A nanobody against late endosomal/lysosomal adaptor and MAPK and MTOR activator 5

The binder, a nanobody, covers a surface built from strands, loops and parts of helices, where charged and polar side chains lie among hydrophobic ones. This surface belongs to late endosomal/lysosomal adaptor and MAPK and MTOR activator 5, from Attini.

Target sequence: MERNLVKTLDDTHDKEGIIGCILADHAGLCLGVKGDASSDSAGLIAAIADLVAKLEPKSGSPIISLQNDNKQCIILRKEPVVGAIYKDISI

Starting nanobody: EVQVVESGGGLVQPGGSLRLSCAASGFTFNDDTTRMAWYRQAPGNQHERVAIIYSKGNLVYRDSVKGRFTISRDNAKNTGYLQMNSLKSEDTAVYYCATSDRPLRYGEGEFDYWGQGTQVTVSS

Co-folded model of the target and the binder:
């Protein structure tokens, strides 16, 4: 199952200008990483998703976007996992 | 000690081509950690990123150079390249190579090592 998820991330990674992807479980265990992403971020991604759920308890499954001048990180919770996608938005 | 040295700049006529090289020492390029980018700065302007190649090979180009420039990396030679075709006067700048030898993390700087630059002048 984990290898199938990683292959799905590979296919998505190649098609949409995404530079990296990571999957984690609810406890922050890294389930897979592709491209320019760090497995060390799994716990933080899971924690961010948990905190946003508390901040917005009535919003169902919000899409979380973290953005600076150069990069966008999109976090989505989809049971039983949480995922993050990194995009290069420079220029 | 890590060093990054650019070469291949020069004077060229509009429509011409140049190939820039970025030779690294003190670490080894690899497909797990190494990112490389070319930046440029013309007089009076800010640094701007021209192209980047990510560790797994994803490429991003500035719109104004798409289709004309090609970034590449040769891990065996520990060297990156920028092939610049169909050069225009607006491409005149000092070109800098930037590299990193660590996984990218959100919120960190993208590049740890920078060269001193190589001048590219496009003039009739």
């Amino acid at each position: 199952m984990e290898r199938n998820l990683v292959k799905t991330l590979d296919d998505t990674h190649d098609k949409e200008g995404i530079i990296g992807c990571i999957l984690a479980d609810h406890a922050g265990l890294c389930l897979g990483v592709k491209g320019d992403a760090s497995s060390d971020s799994a716990g933080l991604i899971a924690a961010i998703a948990d905190l946003v759920a508390k901040l917005e308890p009535k919003s169902g499954s919000p899409i979380i976007s973290l953005q600076n001048d150069n990069k966008q990180c999109i976090i989505l919770r989809k049971e039983p996992v949480v995922g993050a996608i990194y995009k290069d938005i420079s220029i | 000690e890590v060093q990054v040295v650019e070469s291949g700049g020069g004077l060229v006529q509009p429509g011409g081509s140049l190939r820039l090289s970025c030779a690294a020492s003190g670490f080894t390029f690899n497909d797990d950690t190494t990112r490389m980018a070319w930046y440029r700065q013309a007089p009076g302007n800010q640094h701007e990123r021209v192209a980047i190649i990510y560790s797994k090979g994803n490429l991003v180009y500035r719109d104004s150079v798409k289709g004309r420039f090609t970034i590449s990396r040769d891990n065996a030679k520990n060297t990156g390249y920028l092939q610049m075709n169909s050069l225009k006067s607006e491409d005149t700048a000092v070109y800098y190579c930037a590299t990193s030898d660590r996984p990218l993390r959100y919120g960190e700087g993208e590049f740890d090592y920078w060269g001193q630059g190589t001048q590219v002048t496009v003039s009739s």

Every structure and outcome here comes from prediction, and none from an experiment. Residues are numbered sequentially along each chain, not by an antibody scheme. Each variant is compared with the working design, the best so far, which is initially the starting nanobody.

Variant 1. Arginine goes in place of Tyr54, in the binder's CDR2 loop. The starting nanobody has no reliable placement, so the tyrosine's contacts are unknown. The change produces looser predicted binding. Placement remains uncertain, leaving no contacts to explain why.

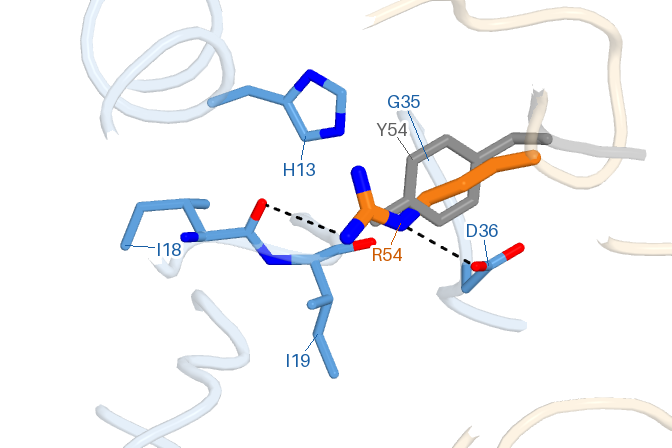
Arginine (orange) in place of Tyr54 (gray), with the old binder laid onto the new pose and target His13, Ile19 and Asp36 in blue. Throughout, dashed lines are the polar contacts of just the one model drawn; the description keeps to bonds found in a majority of the models.

Variant 2. Leucine goes in place of the same Tyr54. According to the structural model, this decreases binding. The complex is still poorly defined, but the result suggests that hydrophobic character alone cannot substitute for tyrosine's ring and hydroxyl.

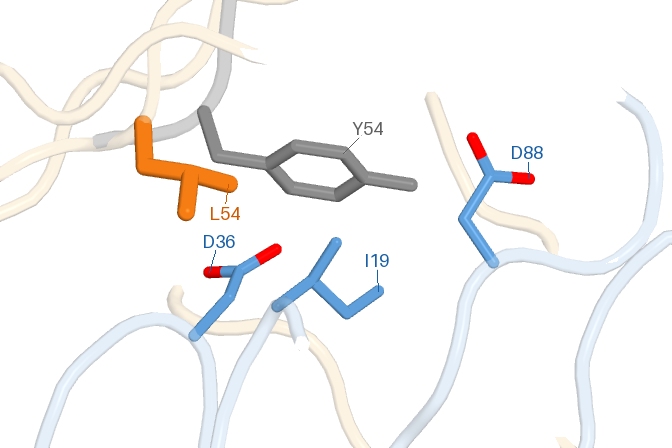
Leucine in place of Tyr54, with target Ile19, Asp36 and Asp88.

Variant 3. Proline goes in place of Arg105, a CDR3 residue whose partners are likewise unknown. The predicted complex is likely no different in strength from the working design's. No dependable contacts emerge, and arginine stays.

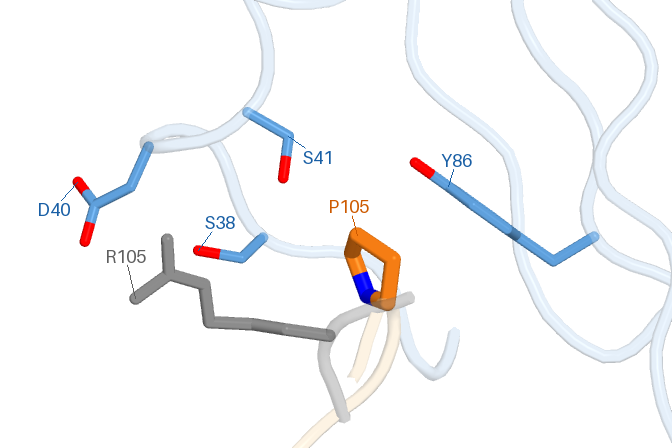
Proline in place of Arg105, with target Ser38, Asp40, Ser41 and Tyr86.

Variant 4. Glycine goes in place of Lys56 in CDR2, again with no known contacts. The prediction flags this as probably far tighter, and it becomes the working design. The binder now takes a definite position, with Gly56 grazing target His13 and Gly35. Glycine has no side chain and permits unusual backbone angles, so it may relieve crowding or let the loop turn.

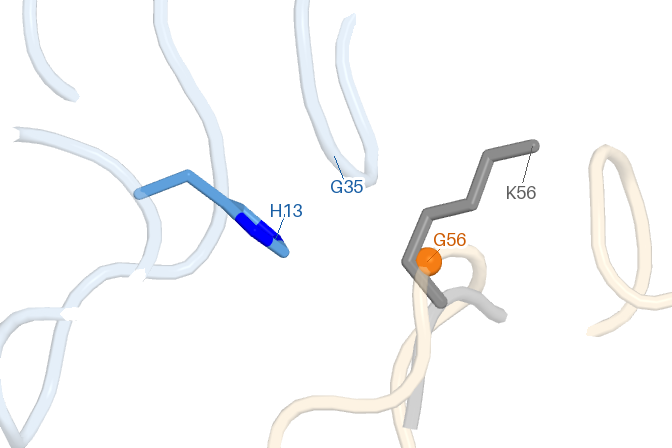
Glycine in place of Lys56, with target His13 and Gly35.

Variant 5. Arginine goes in place of Ile52, a CDR2 residue that only brushes target Asp88. When this is modeled, the complex is greatly destabilized and loses its defined arrangement. A nearby acid does not guarantee a salt bridge, and isoleucine may be needed to support the loop.

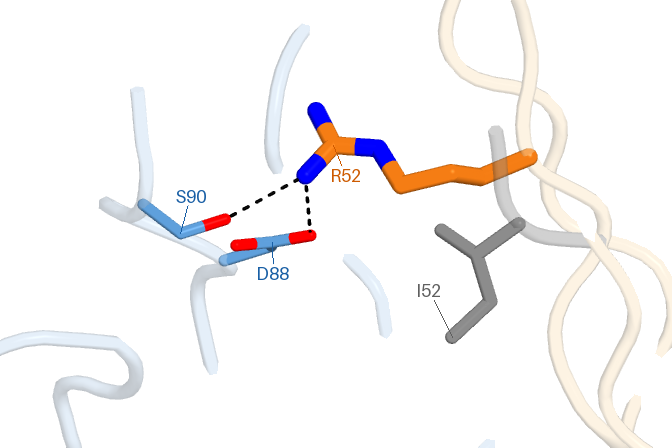
Arginine in place of Ile52, with target Asp88 and Ser90.

Variant 6. Aspartate goes in place of Ser55 in CDR2, which rests against target Asp36 and hydrogen-bonds to it through backbone and side chain. The change produces far looser predicted binding. No reliable placement remains, plausibly because the new carboxylate repels that of Asp36.

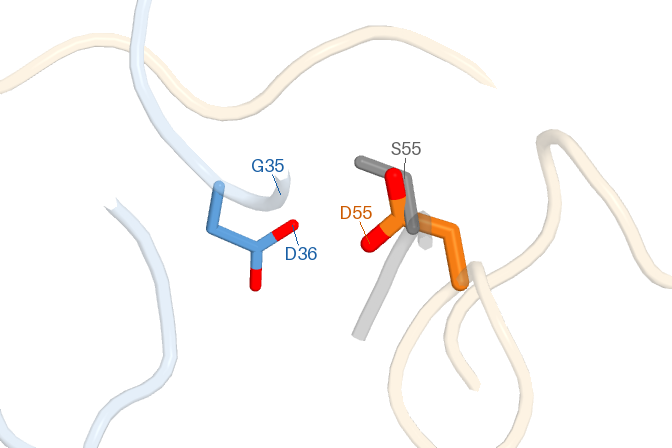
Aspartate in place of Ser55, with target Gly35 and Asp36.

Variant 7. Glutamate goes in place of Tyr106 in CDR3, which lies against the target's strand residues Leu66, Cys73 and Tyr86. According to the model, binding is essentially unaffected, so tyrosine stays. Glu106 hydrogen-bonds to target Ser41 and Tyr86, while binder Arg105 gains packing and a salt bridge with target Asp40. These polar gains may offset the lost ring contacts.

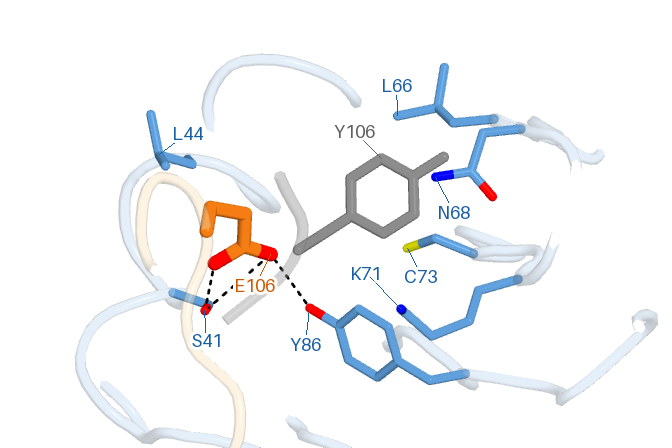
Glutamate in place of Tyr106, with target Ser41, Leu66, Cys73 and Tyr86.

Variant 8. Threonine goes in place of Gly56, which lightly meets target His13 and Gly35. The predicted complex is likely far looser than the working design's, and its arrangement becomes uncertain. Like lysine, threonine may be too bulky or restrict the backbone too much.

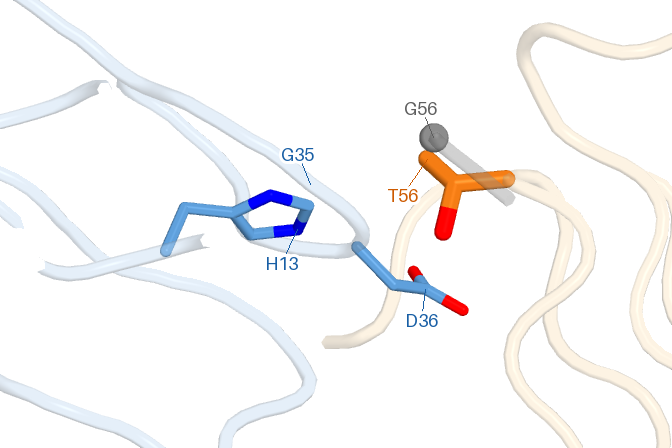
Threonine in place of Gly56, with target His13, Gly35 and Asp36.

Variant 9. Lysine goes in place of Asn58 in CDR2, which leans on target His13 and hydrogen-bonds to the backbone of His13 and Ile18. Predicted binding is probably tighter, and the change is carried forward. Lys58 keeps those contacts, bonds to the backbone of target Lys15 and lies along Asp14 and Ile19, although binder Arg35 loses its packing against target Asp36. Lysine's reach probably brings its charged amine among the backbone carbonyls.

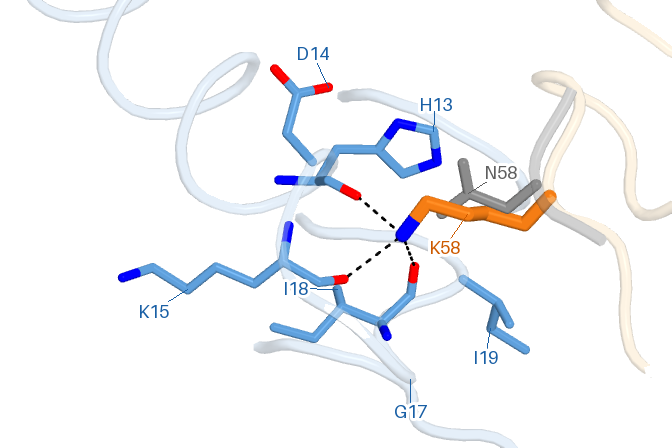
Lysine in place of Asn58, with target His13, Asp14, Lys15, Ile18 and Ile19.

Variant 10. In CDR3, phenylalanine goes in place of Leu104 and asparagine in place of Arg105. The leucine touches target Asp36 and Lys71, and its backbone hydrogen-bonds to Asp36 and Ser38. The arginine contacts target Ser38 and forms a salt bridge with Asp40. When the pair is modeled, the complex is stabilized, and both changes join the working design. Phe104 keeps leucine's contacts and adds packing against target Tyr86, which binder Tyr106 also gains. Asn105 stays against Ser38 and Asp40, trading the salt bridge for a hydrogen bond to target Ser41. Aromatic packing may explain the gain, but neither change can be credited alone.

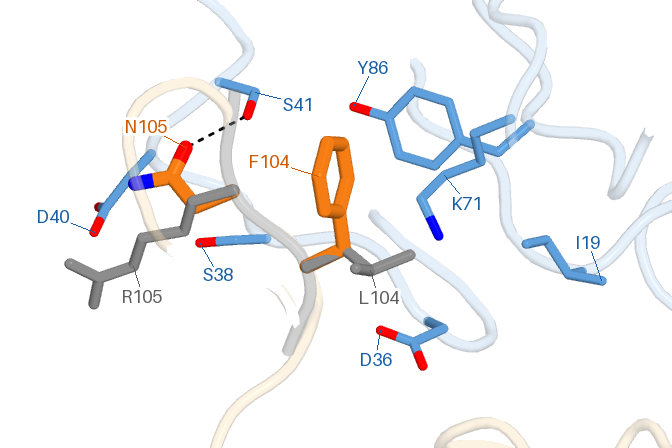
Phenylalanine in place of Leu104 and asparagine in place of Arg105, with target Asp36, Ser38, Asp40, Ser41, Lys71 and Tyr86.

Variant 11. Phenylalanine goes in place of Arg35 in CDR1, and isoleucine in place of Ser55. Both old residues hold target Asp36, arginine by a salt bridge and serine by packing and backbone hydrogen bonds. Together the changes produce far looser predicted binding, with no trustworthy placement. Hydrophobic groups probably suit this acid poorly, though their separate effects are unknown.

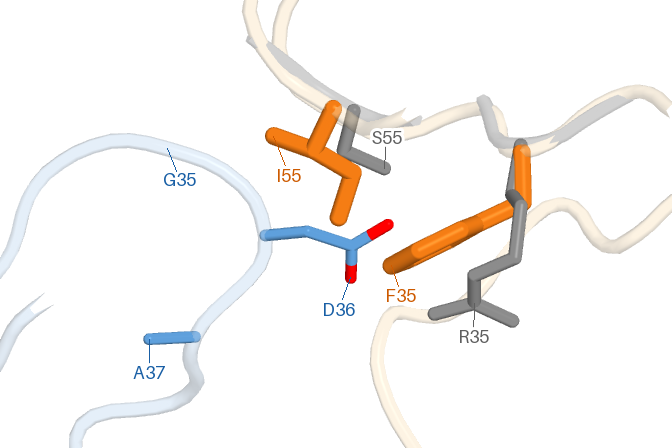
Phenylalanine in place of Arg35 and isoleucine in place of Ser55, laid onto the earlier design's pose, with target Gly35, Asp36 and Ala37.

Variant 12. Serine goes in place of Arg35, the salt-bridge partner of target Asp36. According to the model, this sharply decreases binding. Ser35 scarcely reaches Asp36, binder Ser55 loses its packing and a hydrogen bond there, and binder Tyr106 leaves target Tyr86. The salt bridge appears to steady the wider interface.

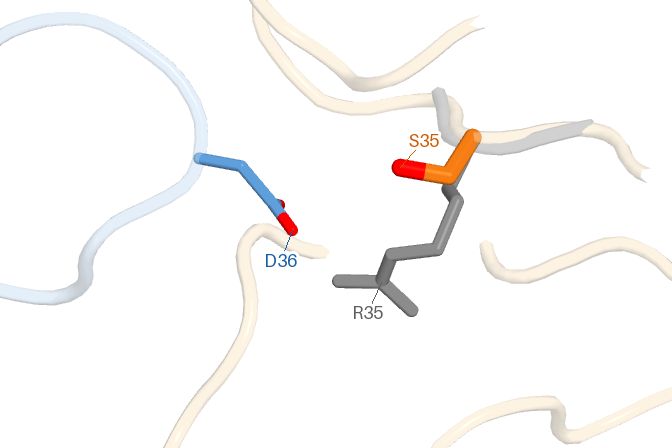
Serine in place of Arg35, with target Asp36.

Variant 13. Glutamine goes in place of both Ser55, which holds target Asp36, and Asn105, which meets target Ser38, Asp40 and Ser41. The predicted complex is likely looser. Gln55 preserves serine's contacts, but Gln105 loses the Ser41 bond and only skims the others. Binder Phe104 loses its Asp36 packing and Ser38 bond, and binder Tyr106 leaves target Tyr86, while binder Tyr54 gains contact with target Lys71. The losses cluster in CDR3, yet either change could contribute.

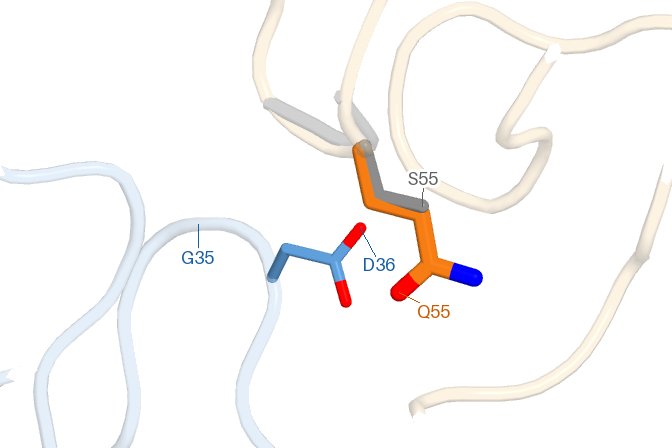
Glutamine in place of Ser55, with target Gly35 and Asp36.

Variant 14. Tyrosine goes in place of Ser55, whose backbone bonds to target Asp36. The prediction flags this as probably looser. The Asp36 contacts survive, and binder framework residue Arg49 gains packing against target Asn70, so the contacts do not explain the decline.

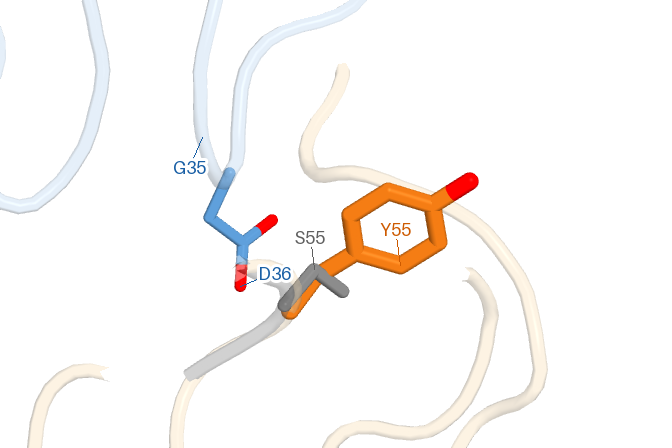
Tyrosine in place of Ser55, with target Gly35 and Asp36.

Variant 15. Histidine goes in place of Lys58, which bonds to the target backbone at His13, Lys15 and Ile18 and rests on His13 and Ile19. When this is modeled, the complex is destabilized. His58 sits against target Gly17 and Ile19 without those hydrogen bonds, probably because its shorter, stiffer side chain cannot reach the carbonyls.

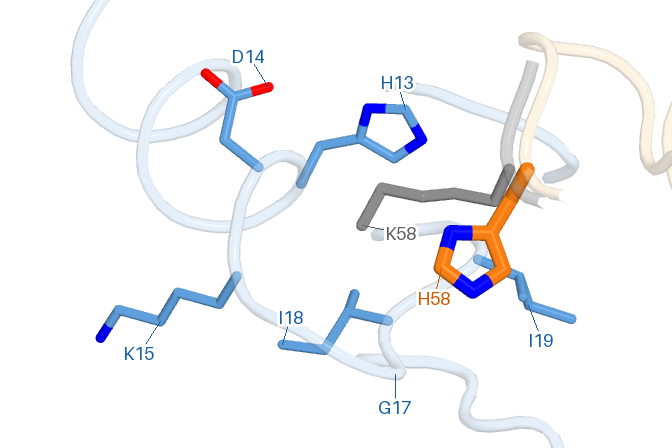
Histidine in place of Lys58, with target His13, Lys15, Gly17, Ile18 and Ile19.

Variant 16. Asparagine goes in place of Gly56, which grazes target His13 and Gly35, and arginine in place of Phe104, which engages target Asp36, Ser38, Lys71 and Tyr86. The pair produces far looser predicted binding. Asn56 touches and hydrogen-bonds to His13, but Arg104 hardly meets Asp36 and Ser38. Binder Ser55 releases Asp36, and binder Arg35 ends up near the similarly charged target Lys71. Either change might shift the loops, at a cost the new bond does not repay.

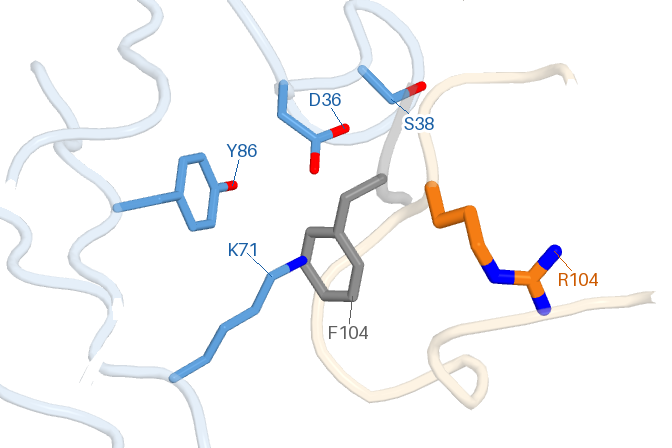
Arginine in place of Phe104, with target Asp36, Ser38, Lys71 and Tyr86.

Variant 17. Asparagine returns in place of Lys58, which bonds to the backbone of target His13, Lys15 and Ile18. According to the model, this decreases binding. Asn58 retains only the Ile18 bond and packing against target Ile19, again suggesting that lysine's length and charge matter.

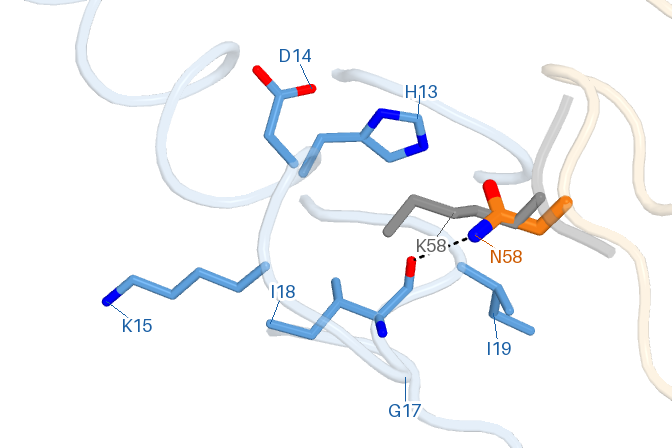
Asparagine in place of Lys58, with target His13, Lys15, Ile18 and Ile19.

Variant 18. Glutamate goes in place of Tyr54, which now nestles against target Ile19, Asp36 and Asp88 and hydrogen-bonds to Asp88. The predicted complex is likely far looser, and the binder cannot be reliably placed. Repulsion from the aspartates probably compounds the loss of the ring and hydroxyl, which arginine and leucine also lack.

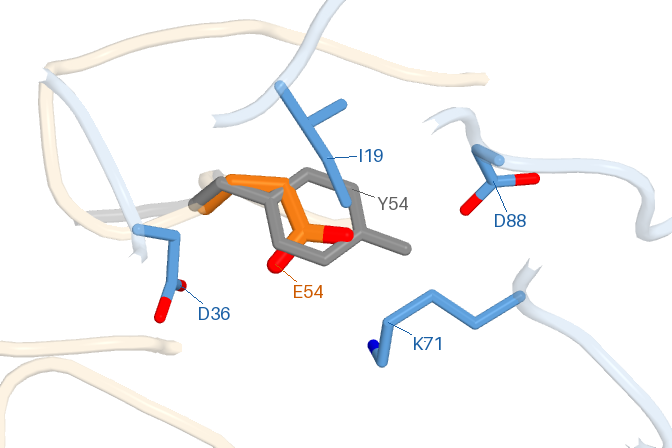
Glutamate in place of Tyr54, laid onto the earlier design's pose, with target Ile19, Asp36, Lys71 and Asp88.

Variant 19. Valine goes in place of Phe104, which presses against target Asp36, Lys71 and Tyr86 and bonds through its backbone to Asp36 and Ser38. Predicted binding is probably looser. Val104 merely brushes Ser38, while binder Asn105 and Tyr106 lose their packing against target Ser38 and Cys73, respectively. Valine seems too short to keep CDR3 seated.

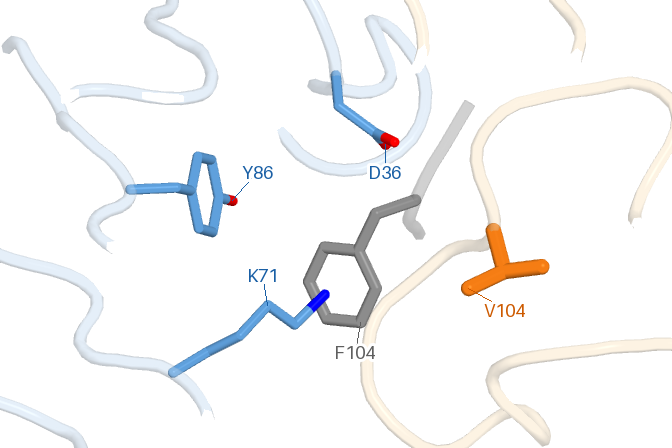
Valine in place of Phe104, with target Asp36, Lys71 and Tyr86.

The best design overall is variant 10, carrying Gly56, Lys58, Phe104 and Asn105. It has a confidently modeled interface and is predicted to bind far more tightly than the starting nanobody.

Final sequence: EVQVVESGGGLVQPGGSLRLSCAASGFTFNDDTTRMAWYRQAPGNQHERVAIIYSGGKLVYRDSVKGRFTISRDNAKNTGYLQMNSLKSEDTAVYYCATSDRPFNYGEGEFDYWGQGTQVTVSS

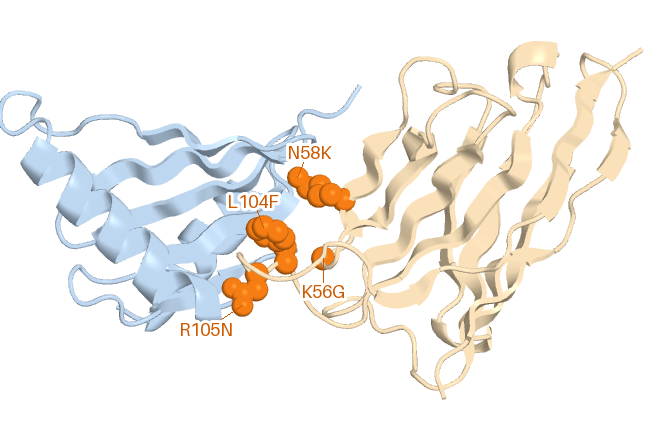
The whole final complex, with the target pale blue, the binder pale orange and side chains that differ from the start as orange spheres.

The predictions favor a binder that surrounds target Asp36, with a salt bridge from Arg35 and backbone hydrogen bonds from Ser55 and Phe104. In CDR2, they favor tyrosine at 54 to pack and bond to target Asp88, a small neutral serine at 55, glycine at 56 and a long, positive lysine at 58 to reach the target backbone. Binder Arg49 and Val60 also contact Asp88, and binder Pro103 meets target Ala37 and Ser38, but these positions are untested.

In CDR3, the predictions favor a large hydrophobic residue at 104, with phenylalanine and Asn105 supported as a pair, while 106 accepts glutamate as well as tyrosine in the setting tried. They disfavor acids at 54 or 55, bulk at 55, the side chains tried at 56, arginine at 52, shorter residues at 58 or 104, and loss of the positive charge at 35.